# Swapping side chains on a minibinder for a thioesterase domain-containing protein

The target is a thioesterase domain-containing protein, and the binder is a 92-residue minibinder.

Target sequence: MESERYWQVDGGREMVETRTLNQDEVKAMMARVNSVPMMHTLDLEILRLDHGECDAMVPRKIEWDGIYQTMHGGILATIADSVTCWAILTQIGAKEKVATTDFNIRFLRPCLTDALCFARVVKLGRTLCVAEADLLDTKGQKVAIAQATYARLHD

Starting binder: DDDVRRVKRRLKRALEAKIKRYSKEELESVLENYLVIVEGYTDDEDGLRRVQIIIRRIIRFLADNGDDDDDPEDFYKAVVKFIDDDDDDDDD

This is the structural model for those sequences.
């Protein structure tokens, strides 16, 4: 019995099998996420935690609509600022302390549905970490893009 | 059943929004990690068990069906239909 996997080399996947998060790492990340009151306020649900990536969904709530009855841009920004942080913590460790130093967002379309946020790490430096996020509506349309820089807090 | 209906709805919406972003293997990995993630969202052991059973059925469906080279849209539509056809439905 061969132990070798039939991996598609051309898929670009896992010639370099990276460390996926094991169950303990996922549990540590979920404990960190659930410790944050804003995650509960948003009803933010984590859909994916992987090495350098985090996907989440936030239901649309009419009390958080903006002036034109679409999800308020500030809510989209809060989602992106949170989920990019979670993406970074999957790589540097769930208990690491970070703070946002720079954040930008571009609003591309009104969001008329629940929001999905897909974040991934762009760069891990010794002090500064950069992540980016796409925010989509439930029809797969990109409603915003964001980028966040976090400083690692060394205690 | 409210937890199960919520998970099904959120998974369907996530799949429909992300249909072009995951290979079959990536989706399997996401769902396997989701089994652990849902433990953080419910204290109801029976509700958790039901949710995990559905997620495992989707994982098995993915393992038994399709190839990474198949049209991703048809593949994800089949998964969404599988979620809708699950008998643990919502008697509205």
């Amino acid at each position: 019995m061969e132990s070798e996997r039939y991996w598609q080399v051309d898929g670009g996947r896992e010639m370099v099998e990276t460390r996926t998060l094991n169950q303990d790492e996922v549990k540590a990340m979920m404990a960190r996420v659930n410790s944050v009151p804003m995650m509960h306020t948003l009803d933010l649900e984590i859909l994916r935690l992987d090495h350098g990536e985090c996907d989440a969904m936030v239901p649309r709530k009419i009390e958080w609509d903006g002036i034109y009855q679409t999800m308020h841009g500030g809510i989209l920004a809060t989602i992106a600022d949170s989920v990019t942080c979670w993406a970074i913590l999957t790589q540097i460790g769930a208990k690491e302390k970070v703070a946002t130093t720079d954040f930008n967002i571009r609003f591309l379309r009104p969001c008329l549905t629940d929001a999905l946020c897909f974040a991934r790490v762009v760069k891990l430096g010794r002090t500064l970490c950069v992540a980016e996020a796409d925010l989509l509506d439930t029809k797969g349309q990109k409603v915003a893009i964001a980028q966040a820089t976090y400083a690692r807090l060394h205690d | 059943d409210d937890d199960v209906r919520r998970v099904k709805r959120r998974l369907k919406r996530a799949l429909e929004a992300k249909i072009k972003r995951y290979s079959k293997e990536e989706l399997e990995s996401v769902l396997e990690n989701y089994l652990v993630i849902v433990e953080g969202y419910t204290d109801d052991e029976d509700g958790l068990r039901r949710v995990q059973i559905i997620i495992r059925r989707i994982i098995r469906f993915l393992a038994d069906n399709g190839d990474d080279d198949d049209d991703p849209e048809d593949f994800y539509k089949a998964v969404v239909k599988f979620i809708d056809d699950d008998d643990d439905d919502d008697d509205d």

The site spans a target helix bearing Val26 and Met30, neighbouring loops, and strands that mix hydrophobic residues (Leu47, Phe118) with charged ones (Glu45, Arg48, Asp55). All structures and binding outcomes here are computed, not measured. Below, residues belong to the binder unless marked as the target's.

## V30L and Y41W

Val30 rests against target Arg48, while Tyr41 touches target Met30 and Glu45 and hydrogen-bonds to the target's Ile46 backbone. Does the V30L, Y41W version improve on the starting design?

No, predicted binding declines, so the start remains the current lead. No reliable pose emerges to show whether either larger side chain crowds the interface.

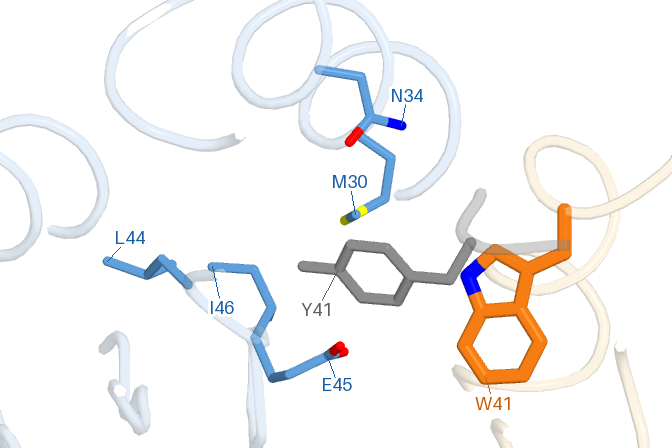
Y41W beside target Met30, Glu45 and Ile46, with the old side chain gray, the new one orange and target residues blue. In every panel, a dashed line is a polar contact in that particular model; only those that persist from model to model count as bonds in the text.

## E25Y and I37M

Glu25 has no lasting target contact, whereas Ile37 nestles among target Met30, Ile46, Arg48 and Leu49. Do E25Y and I37M raise, lower or preserve binding?

They lower predicted binding sharply, leaving the pose uncertain. Flexible methionine may fit this patch less well than branched isoleucine, though E25Y could contribute.

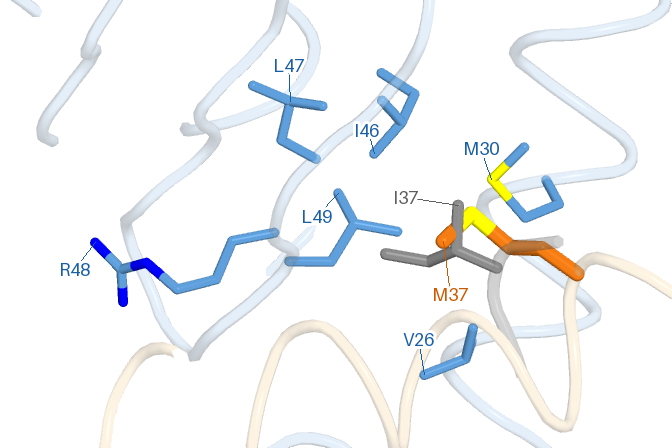
I37M among target Met30, Ile46, Arg48 and Leu49.

## R13A, A17V and E45K

On helix 1, Arg13 forms a salt bridge with target Asp114 and touches target Thr138, while Ala17 meets target Leu116 and Thr138. The binder's own Glu45, on helix 3, has no steady target partner. If we make R13A, A17V and E45K, do we lose affinity?

No, we are predicted to gain it, and all three swaps enter the current lead. Ala13 only grazes the target and Lys45 stays clear, but Val17 lies against target Leu116, Phe118 and Gly140. Extra hydrophobic contact may outweigh the lost salt bridge.

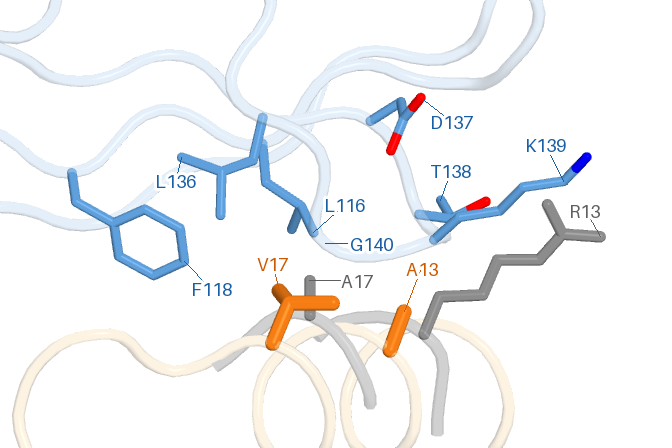
A17V and R13A near target Leu116, Phe118, Thr138 and Gly140.

## R6Q and I19F

Also on helix 1, Arg6 leans on target Glu45, and Ile19 on target Asp134 and Leu136. What happens to binding in the R6Q, I19F design?

It is expected to go down. Neither new residue keeps a steady hold on the target, and removing a positive charge near an acidic residue may add to the cost.

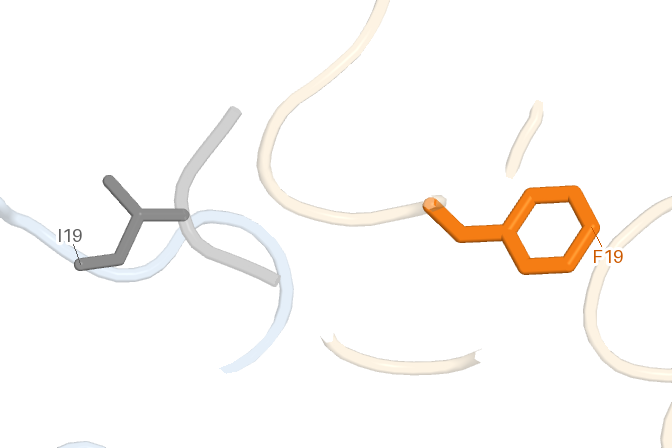
I19F, with the old binder laid onto the new pose and no target residue close enough to draw.

## L27I, V30I and G66A

Val30 on helix 2 touches target Arg48, while nearby Leu27 and loop residue Gly66 lack stable target contacts. Compared with the current lead, does the L27I, V30I, G66A version bind better?

No, modelled binding declines. Ile30 still meets target Arg48, and the other two remain out of contact. Arg21 now approaches target Arg120, a possible repulsion, but the swapped residues' own contacts do not explain the loss.

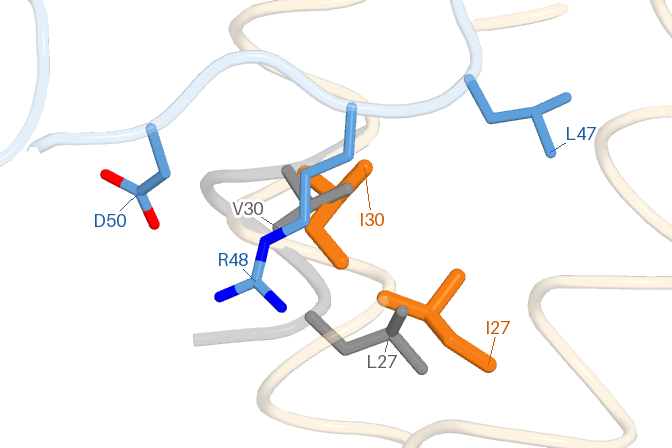
V30I and L27I with target Leu47, Arg48 and Asp50.

## V30F and Y41S

Val30 sits against target Arg48, and Tyr41 covers target Met30, Glu45 and Ile46, hydrogen-bonding to the last one's backbone. Is binding raised, lowered or preserved by V30F and Y41S?

It is greatly lowered in the prediction, with no dependable pose. Serine is probably too short to replace the tyrosine ring, and phenylalanine may also fit poorly.

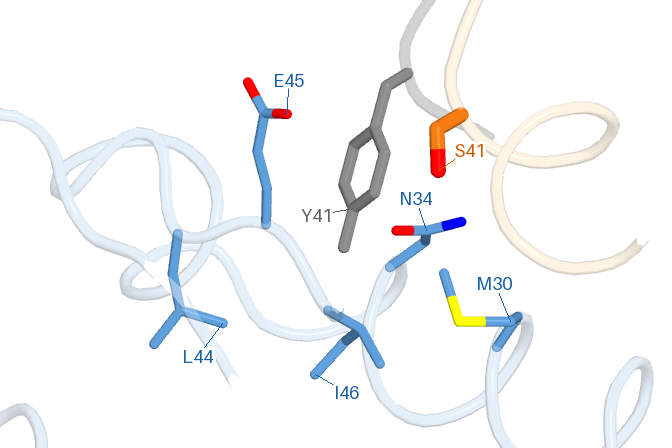
Y41S beside target Met30, Glu45 and Ile46.

## D1N and V30H

Asp1, at the chain's tip, has no regular target contact, and Val30 offers target Arg48 only a nonpolar surface. Do we lose affinity with D1N and V30H?

No, the predicted gain is large, and both swaps join the current lead. His30 rests on target Arg48 and hydrogen-bonds to it, as a neutral histidine's ring nitrogen can. Elsewhere, Arg10 and Arg21 gain salt bridges to target Asp43 and Asp134, respectively. Asn1 stays unengaged, making His30 the likelier cause, though it is not tested alone.

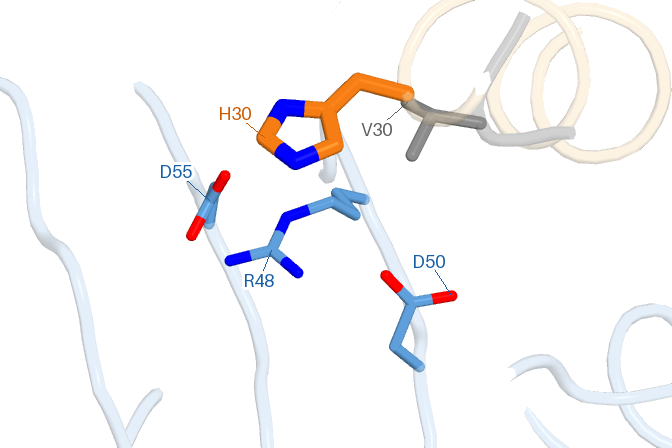
V30H near target Arg48, Asp50 and Asp55.

## R9N, R10Q and E16D

Along helix 1, Arg9 pairs with target Asp114, Arg10 pairs with target Asp43 and Glu45 while touching target Met57, and Glu16 brushes target Thr138. What becomes of binding with R9N, R10Q and E16D?

It is expected to drop steeply. Gln10 still touches target Met57 and hydrogen-bonds to target Glu45, Asn9 disengages, and Asp16 changes little. The lost salt bridges suggest that neutral amides serve this acidic patch poorly.

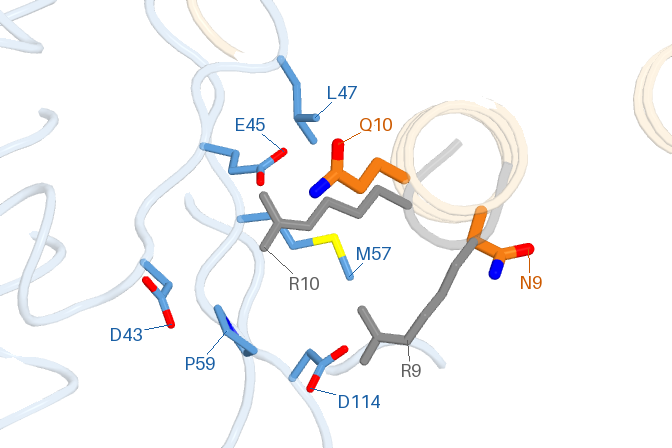
R10Q and R9N with target Asp43, Glu45, Met57 and Asp114.

## H30A and E39S

On helix 2, His30 lies against and hydrogen-bonds to target Arg48, while Glu39 forms a salt bridge with target Lys27. Does the H30A, E39S version improve on the current lead?

No, computed binding declines greatly. Ala30 scarcely reaches target Leu47 and Arg48, and Ser39 loses contact. Both seem too short to replace the old polar interactions, so either could be responsible.

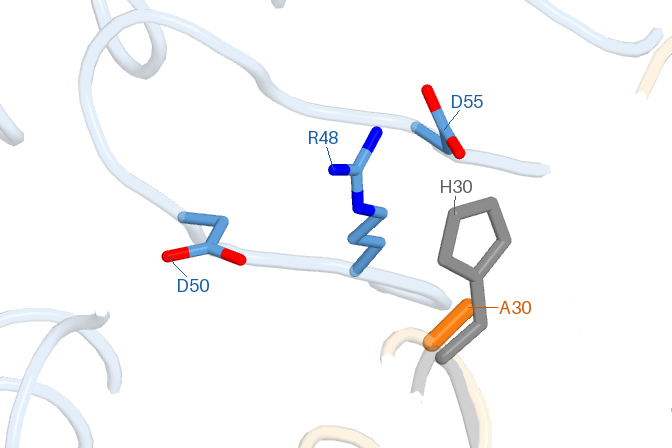
H30A near target Arg48, Asp50 and Asp55.

## R9H, R10K and Y34E

Arg9 pairs with target Asp114, and Arg10 with target Asp43 and Glu45. Tyr34 on helix 2 hydrogen-bonds to that same glutamate and covers target Leu47. Do R9H, R10K and Y34E raise, lower or preserve binding?

They lower it in the prediction. Lys10 keeps the bridge to target Glu45 only, His9 skims target Asp114, and Glu34 hardly meets target Leu47. Less positive charge and a missing aromatic ring plausibly both hurt.

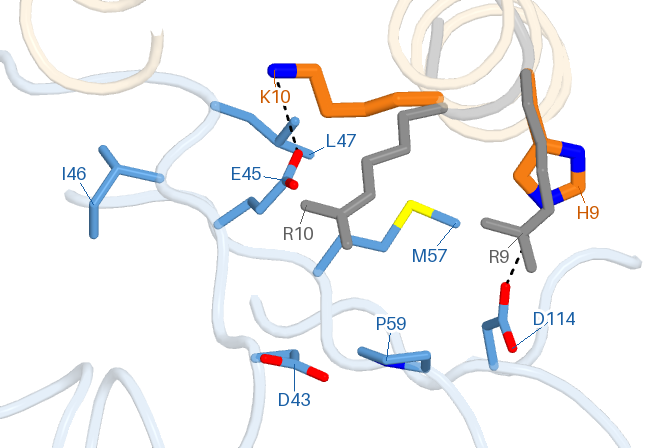
R10K and R9H with target Asp43, Glu45, Met57 and Asp114.

## R6D and K18F

Arg6 forms a salt bridge with target Glu45. Lys18 forms one with target Asp55 and touches target Phe118, but lies near the target's positive Arg48. If we make R6D and K18F, do we lose affinity?

Yes, predicted affinity falls. Phe18 settles against target Leu47, Asp55 and Phe118, but Asp6 disengages and Arg10 loses target Asp43 and Met57. Placing a negative charge near the acidic patch may be the greater cost.

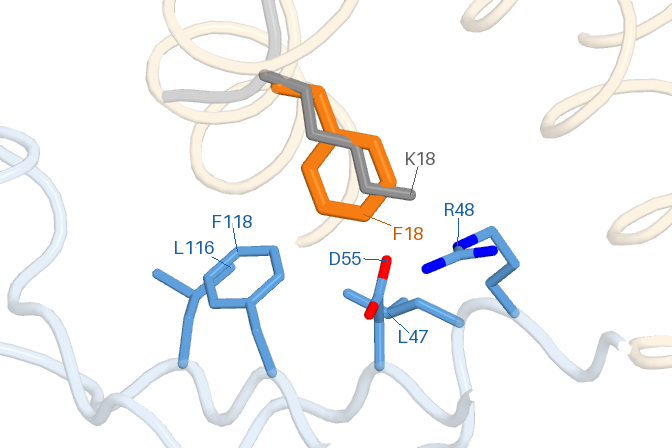
K18F beside target Leu47, Arg48, Asp55 and Phe118.

## R21Y and I37S

Arg21 on helix 1 pairs with target Asp134, and Ile37 sits among target Met30, Ile46, Arg48 and Leu49. What happens to binding with R21Y and I37S?

It is expected to fall a long way, and no trustworthy pose results. Small, polar serine probably leaves the largely hydrophobic patch unfilled, while tyrosine cannot form a salt bridge.

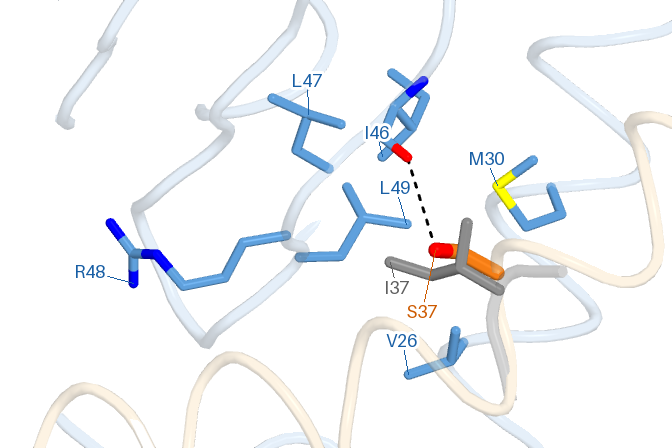
I37S among target Met30, Ile46, Arg48 and Leu49.

## E16D and N33H

Glu16 grazes target Thr138. Asn33 on helix 2 touches target Arg48 and Leu49 and hydrogen-bonds to the latter's backbone. Does the E16D, N33H version bind better than the current lead?

No, modelled binding is far weaker. His33 keeps the backbone bond and reaches target Leu21 and Val26, but leaves target Arg48. Arg10 and Arg21 lose their bridges to target Asp43 and Asp134. The bulkier ring may shift the binder, although E16D, now present in two steep losses, could also matter.

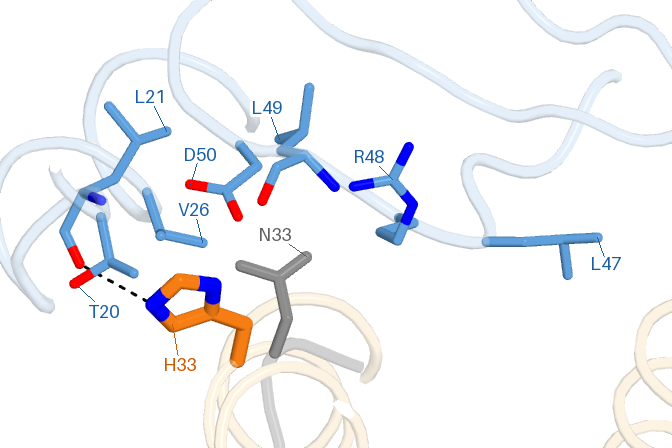
N33H near target Leu21, Val26, Arg48 and Leu49.

## N33Q and V36A

Asn33 holds target Arg48 and Leu49, and Val36, one turn along, meets target Gln23, Val26 and Lys27. Will N33Q and V36A raise, lower or preserve binding?

They are predicted to lower it. Gln33 keeps the backbone bond and adds a hydrogen bond to target Asp50, but leaves target Arg48. Ala36 reaches only target Val26, and Glu39 loses its salt bridge. Thinner packing may outweigh the new bond.

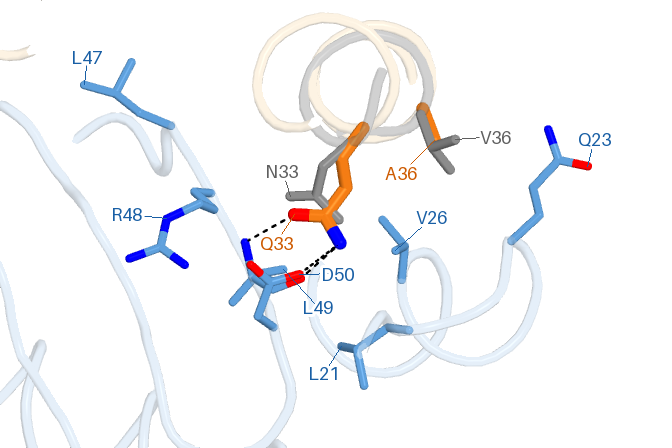
N33Q and V36A with target Gln23, Val26, Leu49 and Asp50.

## K18L and V36L

Lys18 touches target Phe118 and pairs with target Asp55, close to the like charge of target Arg48. Val36 lies against target Gln23, Val26 and Lys27. Do K18L and V36L cost us affinity?

No, computed affinity rises, and both swaps are kept. Leu18 rests on target Phe118, Leu36 meets target Gln23 and Val26, and Tyr22 gains a hydrogen bond to target Asp55. The gain comes despite losing the Lys18 and Glu39 salt bridges and the His30 hydrogen bond. Relief of repulsion and leucine's preference for helices may compensate.

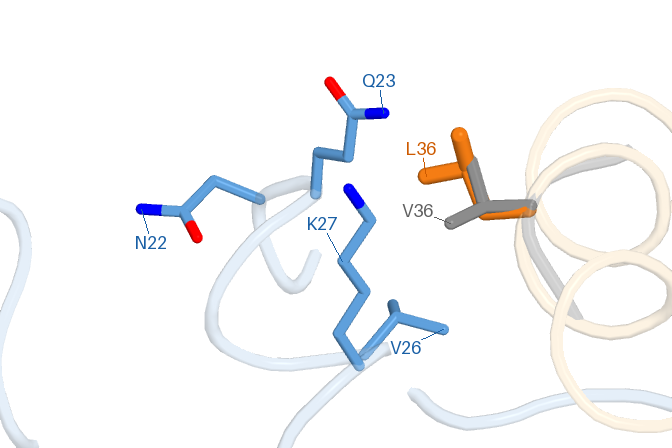
V36L beside target Gln23, Val26 and Lys27.

## R13A, A17V, E45K, D1N, V30H, K18L and V36L together

The best design overall carries these seven swaps and is predicted to bind far better than the start, with a confidently modelled interface.

Final binder: NDDVRRVKRRLKAALEVLIKRYSKEELESHLENYLLIVEGYTDDKDGLRRVQIIIRRIIRFLADNGDDDDDPEDFYKAVVKFIDDDDDDDDD

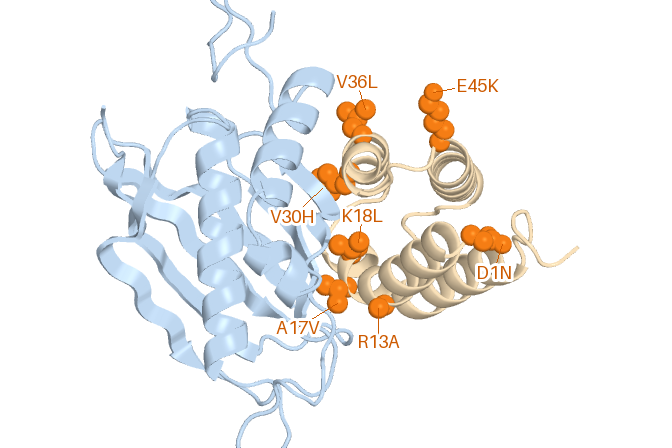
The whole final complex, with the target pale blue, the binder pale orange and side chains that differ from the start as orange spheres.

## What does this target want from a binder?

On helix 1, the predictions favor arginines at 6 and 10 facing target Asp43 and Glu45, then moderately sized hydrophobic residues, Val17 and Leu18, around target Phe118. The loop's Tyr22 adds hydrogen bonds to target Arg48 and Asp55.

On helix 2, they favor histidine at 30 against target Arg48, although its hydrogen bond seems dispensable, and compact, polar Asn33 at the target's Leu49 backbone. Aliphatic Leu36 and Ile37 cover the target's helix and adjoining strand, while Tyr34 and Tyr41 each combine ring packing with a hydrogen bond.

The predictions discourage removing positive charge near the acidic patch, replacing Ile37 or those two tyrosines, enlarging Asn33, and shrinking positions 30 or 36 to alanine. Because every design combines swaps, each preference for a single position remains an inference.